Designing a nanobody against a HEAT repeat protein

The target is a HEAT repeat domain-containing protein from Actinomadura.

Target sequence, possibly one domain of the protein: MREHADAYAGELIGEFAAEADDGLRCLLLELIAEARAPEALGVFRDQLESPDESLRFWAVRGLEMLDSREAEQVLERAREDGWIA

Starting nanobody, numbered sequentially along the chain: QVQLAESGGGLVQPGGSLRLSCSASGGNSFIYEMGWYRQAPGKQRELVASISMGFLERTNYADSVKGRFTISRDNVEKRVYLEMNNLKPEDTAVYYCNAETMSAEYWGQGTQVTVSS

Predicted starting complex, target first:
Amino acid sequence: MREHADAYAGELIGEFAAEADDGLRCLLLELIAEARAPEALGVFRDQLESPDESLRFWAVRGLEMLDSREAEQVLERAREDGWIA
Amino acid sequence: QVQLAESGGGLVQPGGSLRLSCSASGGNSFIYEMGWYRQAPGKQRELVASISMGFLERTNYADSVKGRFTISRDNVEKRVYLEMNNLKPEDTAVYYCNAETMSAEYWGQGTQVTVSS
């Protein structure tokens, strides 16, 4: 049974967690979203409430691109709570 | 808050070419996508072409313009271009620049493109 989508995605997630600059965090989050790695769900969920609009955008896109039941439930809750449309 | 400035429209003969330009200024919202829509008299506004403004570039084109129109961007200057080649009378319309953020959609005032003999 394999849980990882891509070892590259794991490195990006680690870099995101360590990065303090919002510009670089935005770039990293975009790349994480494009990797479609299921293990990024928590990262996207945490960024839905970010004060940075670009981080919120890629969190939403990342959840949409995962296209999983869990990701959809996170999106629906965020809409109900008013974080996204 | 975001302001869009279009240029490059005009009158051209069938088979001719035009290049539209649009720049975004003002505001500090994240623009994730820009593009061009057009509206002919009596018709609904339709997408012509769009391009993503993030790190990775993605484009979309209406079927009616594929192979004839090319959208490109300057992400640093927040500028997009539409190269329109082999223009046809049915391309006659007002062309609107569009920019999308999470909170709002922004539109230019439009530039007329007329393709006529």

Every structure and every change in binding described here is computed, and none is measured.

We begin with L56I, in the binder's CDR2, which scores above the starting design. Leu56 lies against the target's helical residues Glu30, Leu31 and Glu34, with a backbone hydrogen bond to Glu30. Isoleucine keeps that bond and touches both glutamates but loses Leu31, so the contacts do not explain the gain. This candidate becomes the current lead.

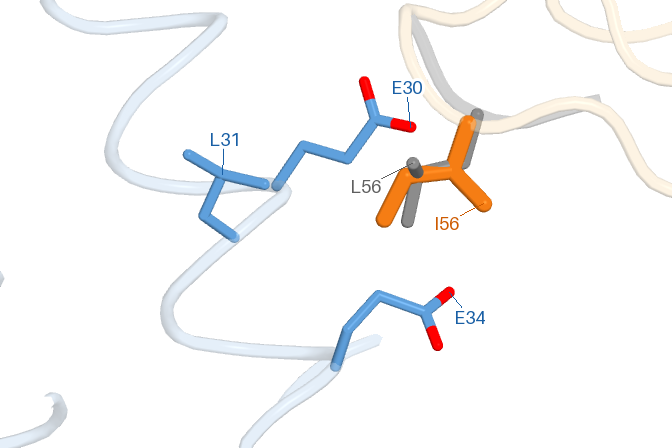
L56I beside target Glu30, Leu31 and Glu34, with the old side chain in gray, the new one in orange and target residues in blue. Only one of the repeated predictions is pictured each time, with dashes for its possible hydrogen bonds; the discussion ignores those that don't recur across predictions.

Next come F30Y and Y32H in CDR1, and together they are predicted to bind far better. Like the phenylalanine before it, Tyr30 rests on target Glu53, Ser54 and Phe57 and makes a backbone hydrogen bond to Glu53. It also reaches Cys26 and Trp58, and hydrogen-bonds to the latter. His32 simply takes over the tyrosine's contact with target Phe57. The added hydroxyl is a plausible explanation, though neither mutation is tested alone. Both join the current lead.

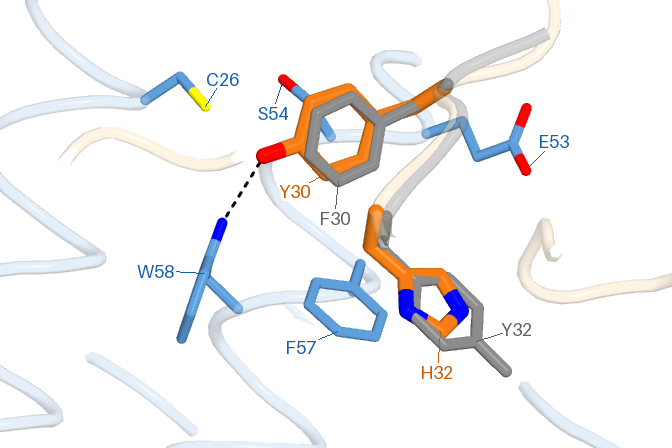
F30Y and Y32H with target Cys26, Glu53, Ser54, Phe57 and Trp58.

Pairing H32M with M102W, in CDR3, is expected to reduce affinity sharply. In the current lead, His32 and Met102 share the target's Phe57, and Met102 also touches Arg56 and Glu53, with a backbone hydrogen bond to the latter. The candidate has no reliable bound structure. Tryptophan may fit poorly where a flexible methionine sits, but the loss of histidine could matter too.

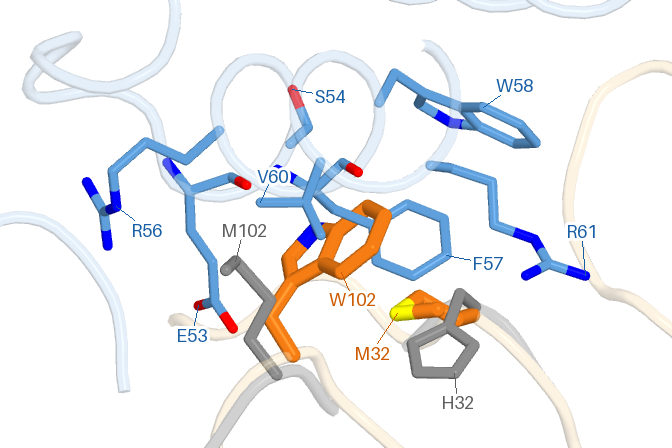
H32M and M102W laid onto the earlier design's pose, near target Glu53, Arg56 and Phe57.

With H32Y and M102F, the candidate scores far below the current lead. Tyr32 still meets target Phe57. Phe102 keeps methionine's neighbors and adds target Val60, but the backbone hydrogen bond to Glu53 disappears. We might infer that the extra greasy contact is a poor trade for that bond, although position 32 changes as well.

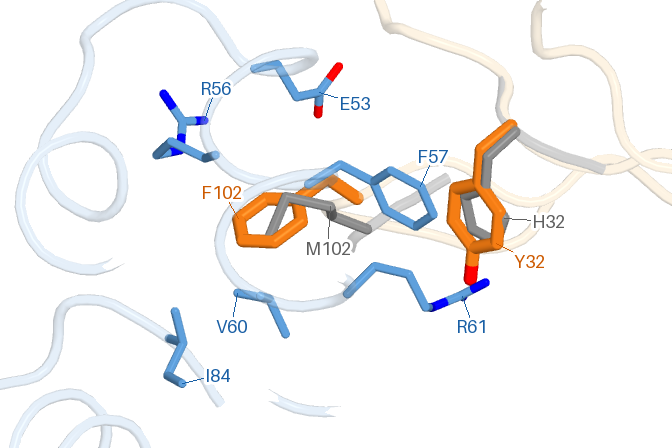
H32Y and M102F with target Glu53, Arg56, Phe57 and Val60.

Y30F with I56V is predicted to weaken binding greatly, and no convincing pose emerges. One mutation removes the hydroxyl that presumably bonds to target Trp58, and the other shortens the side chain lying on target Glu34. Since the starting design docks with Phe30, the missing hydroxyl may not be the whole story.

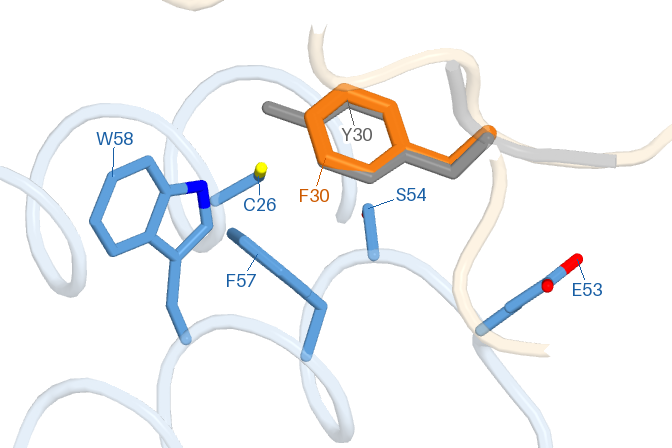
Y30F with target Cys26, Glu53, Ser54, Phe57 and Trp58.

Now take G54M in CDR2, which is predicted to bind much worse. The binder's Gly54 only grazes target Glu30, and with methionine there the complex cannot be placed with confidence. Perhaps the space is too tight for a long side chain.

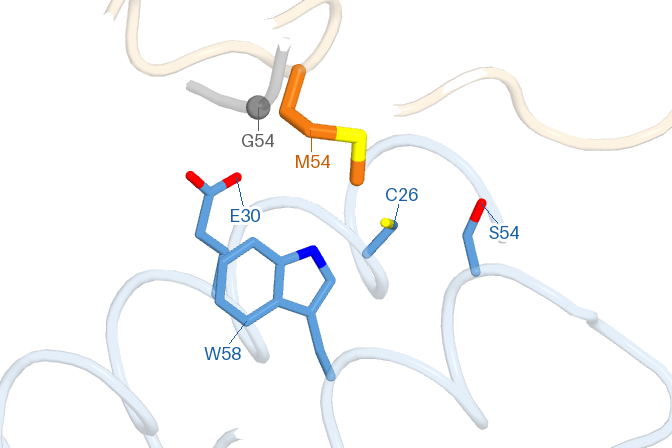
G54M near target Cys26, Glu30, Ser54 and Trp58.

The combination of Y30L and CDR2's R58K scores far below the current lead, again without a dependable pose. Leucine has neither the ring nor the hydroxyl that Tyr30 presents to the patch around target Trp58. The binder's Arg58 forms a salt bridge with target Glu34, while sitting near the like-charged Arg36. Lysine preserves the charge, so the tyrosine seems the likelier loss, though we cannot separate the two.

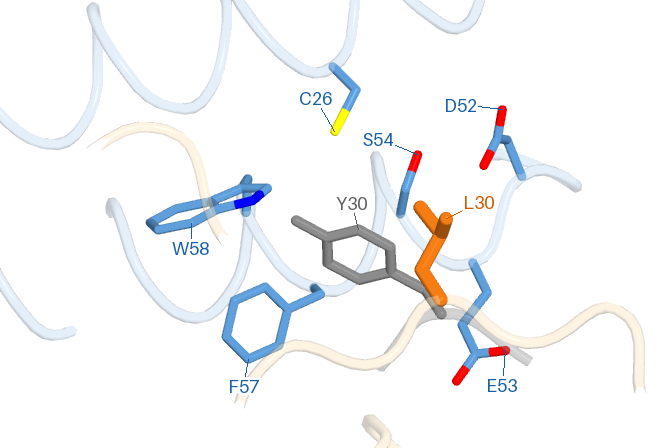
Y30L laid onto the earlier design's pose, among target Cys26, Glu53, Ser54, Phe57 and Trp58.

For H32F with M102Y, we expect a large drop in affinity. These mutations put larger rings at two positions that touch target Phe57, and the resulting structure is too uncertain to read. Aromatic neighbors often pair well, but this arrangement apparently does not replace histidine and methionine.

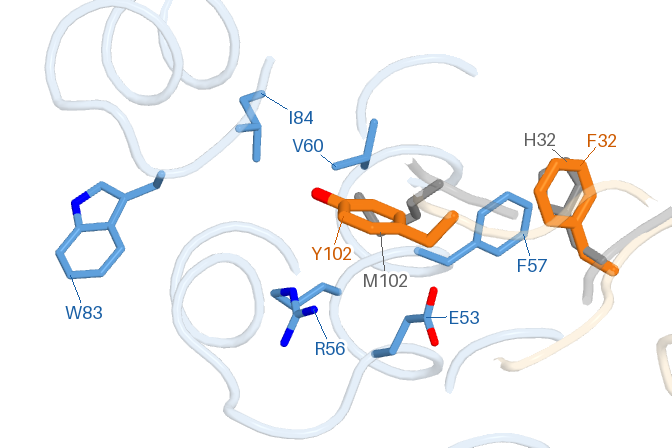
H32F and M102Y near target Glu53, Arg56, Phe57 and Val60.

When H32F is paired with M102Q, the candidate is predicted to bind far worse, also with no trustworthy pose. Glutamine is about as long as methionine, so bulk at 102 cannot explain every such result. Its polar tip may suit target Phe57 poorly, or Phe32 may be the problem in both pairings.

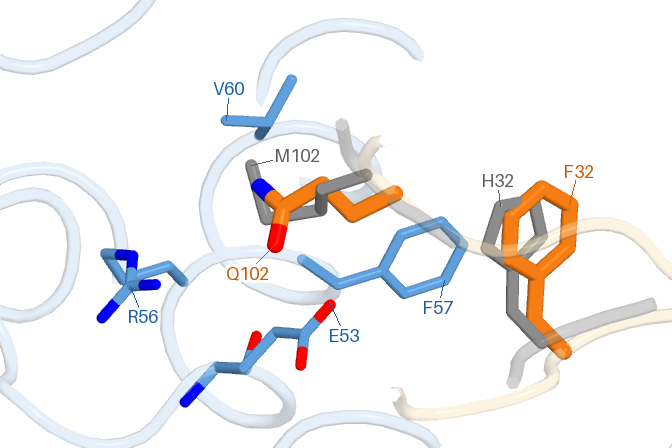
H32F and M102Q near target Glu53, Arg56, Phe57 and Val60.

G54T, together with S103D in CDR3, is predicted to strengthen binding. Where glycine only brushes target Glu30, Thr54 settles against target Trp58. Ser103 has a marginal contact with target Glu53, and Asp103 has no lasting contact at all. A compact side chain filling space beside the tryptophan is a reasonable guess at the cause, but the gain belongs to the pair. We carry both into the current lead.

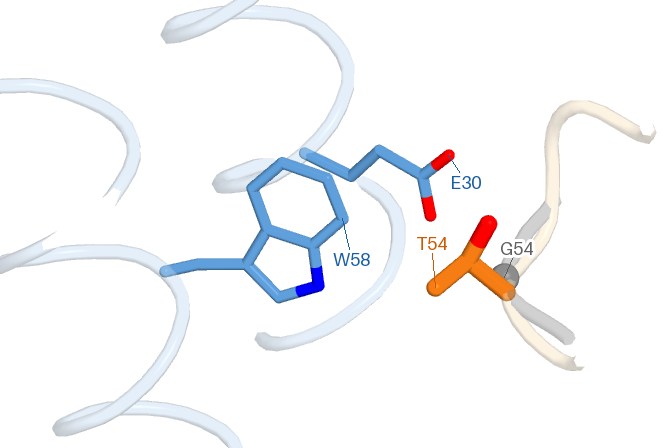
G54T with target Glu30 and Trp58.

On its own, I56T scores far below this lead. The backbone hydrogen bond to target Glu30 survives, but the packing against Glu34 is gone. Threonine is branched like isoleucine, yet shorter and more polar, which suggests that this position needs enough hydrocarbon to lie along the glutamate's side chain.

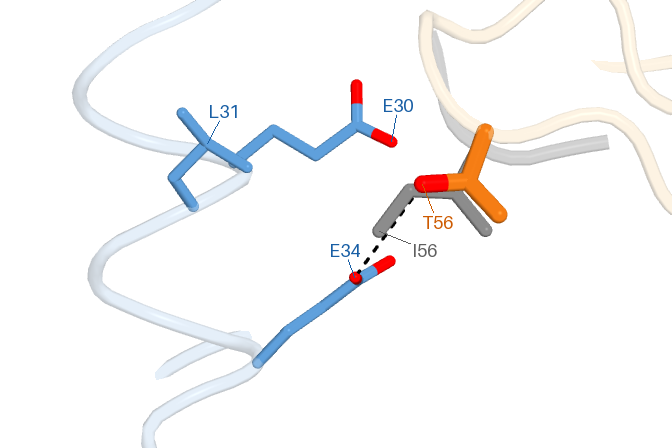
I56T with target Glu30, Leu31 and Glu34.

Y30H and R58Y together are expected to reduce affinity severely, and the binding geometry is unresolved. Histidine probably cannot match tyrosine's reach toward target Cys26 and Trp58, while Tyr58 has no positive charge for the salt bridge to target Glu34. Either change could contribute.

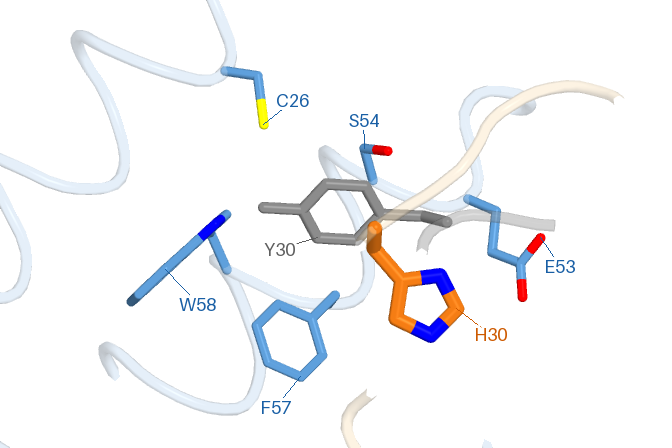
Y30H with target Cys26, Glu53, Ser54, Phe57 and Trp58.

The candidate carrying T54G and R58T is predicted to bind worse. Back at glycine, position 54 gives up target Trp58 and merely skims Glu30. Thr58 loses the salt bridge to target Glu34 and finds no stable partner. Two interactions vanish at once, so we cannot say how the cost divides.

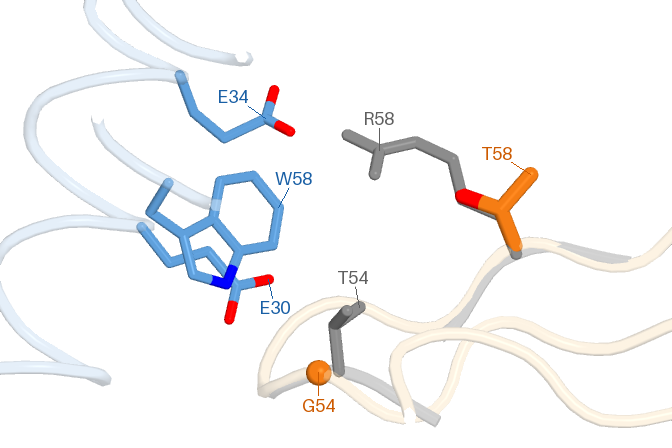
T54G and R58T with target Glu30, Glu34 and Trp58.

Combining T54L with T101N in CDR3 is predicted to weaken binding substantially, leaving no credible pose. Thr101 has only a glancing contact with target Glu53, whereas Thr54 sits against target Trp58. Leucine may overfill that space, as we suspect methionine does, although the asparagine could also be responsible.

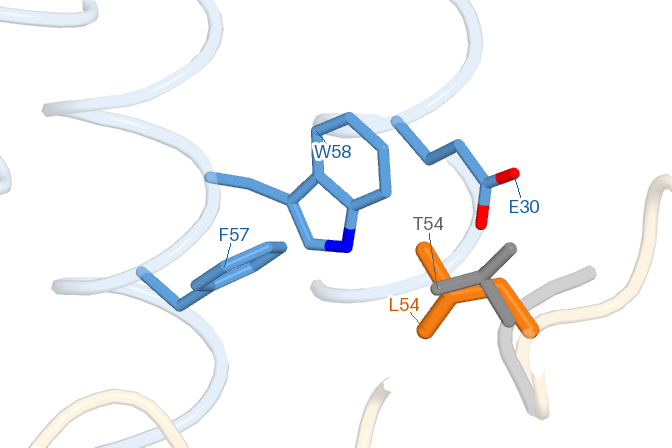
T54L laid onto the earlier design's pose, near target Glu30, Phe57 and Trp58.

S29H in CDR1, with I56H, scores well below the current lead, by a large margin, and cannot be docked reliably. Ser29 hardly meets target Glu53, but Ile56 packs against target Glu34. A polar ring may be a poor substitute for that aliphatic side chain, in keeping with the threonine result, though His29 is not tested separately.

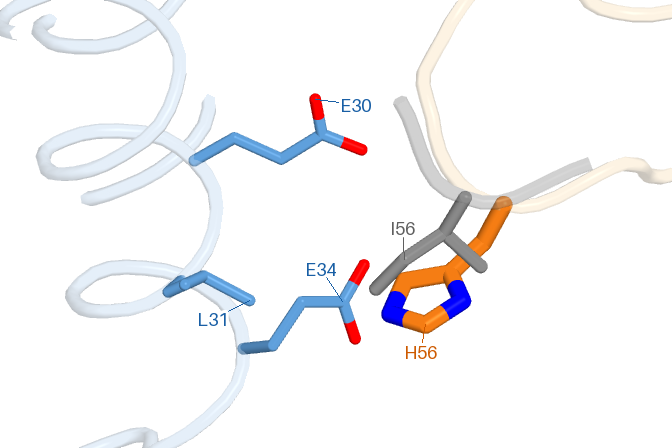
I56H near target Glu30, Leu31 and Glu34.

R58F alone scores about level with the current lead, which we keep. The salt bridge to target Glu34 gives way to a faint contact with the same residue. So the bridge appears dispensable, at least with phenylalanine here. That hints that the earlier losses involving position 58 owe much to the accompanying mutations.

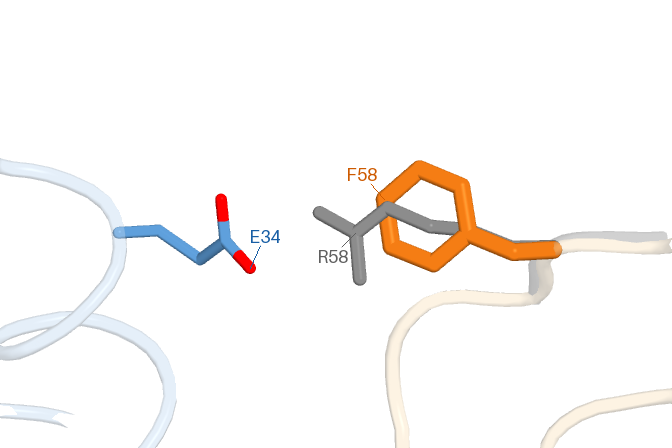
R58F beside target Glu34.

With T54G and F55M in CDR2, the candidate is predicted to bind much worse. Glycine again loses target Trp58. Met55 keeps what Phe55 has: packing against target Leu27 and Leu31, and a backbone hydrogen bond to Glu30. Because the other T54G candidate falls less far, a broad ring may cover these leucines better than methionine does, but the contacts themselves show no such difference.

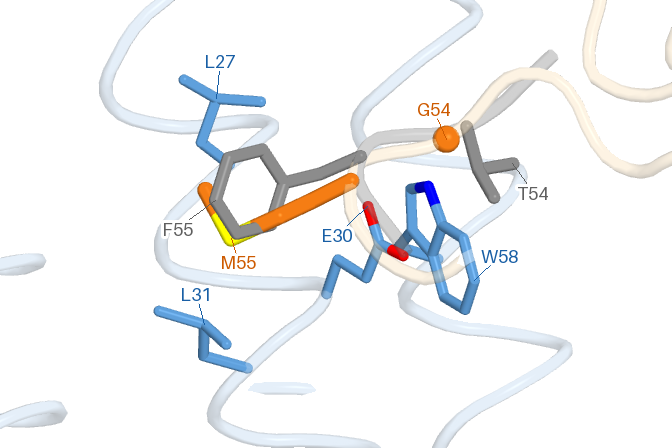
T54G and F55M with target Leu27, Glu30, Leu31 and Trp58.

The best design overall therefore carries F30Y, Y32H, G54T, L56I and S103D. It scores far above the starting nanobody, and its predicted interface is moderately confident.

Its sequence is: QVQLAESGGGLVQPGGSLRLSCSASGGNSYIHEMGWYRQAPGKQRELVASISMTFIERTNYADSVKGRFTISRDNVEKRVYLEMNNLKPEDTAVYYCNAETMDAEYWGQGTQVTVSS

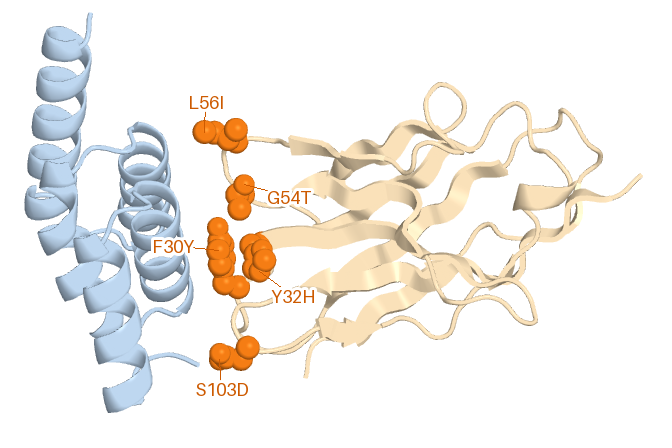
The whole final complex, with the target in pale blue, the binder in pale orange and the side chains that differ from the start as orange spheres.

So what does this target want? The predictions favor a binder that covers two neighboring helical patches. On the patch running from target Glu53 to Trp58, they favor tyrosine at binder position 30, with its ring for packing and its hydroxyl for hydrogen bonding. Histidine at 32 and methionine at 102 are the preferred pair against target Phe57, though they are only ever replaced together. Binder positions 30 and 102 both make backbone hydrogen bonds to target Glu53, and a small threonine at 54, introduced alongside Asp103, rests on target Trp58.

On the patch from target Leu27 to Glu34, the predictions favor phenylalanine at binder position 55 over the leucines and isoleucine at 56 against Glu34, both making backbone hydrogen bonds to Glu30. Position 58 accepts either arginine or phenylalanine. The clearest things to avoid are methionine at 54 and threonine at 56, each predicted to be very costly alone. Paired mutations also argue against leucine at 54, replacing Tyr30 or Phe55, and aromatic or polar substitutes for Met102.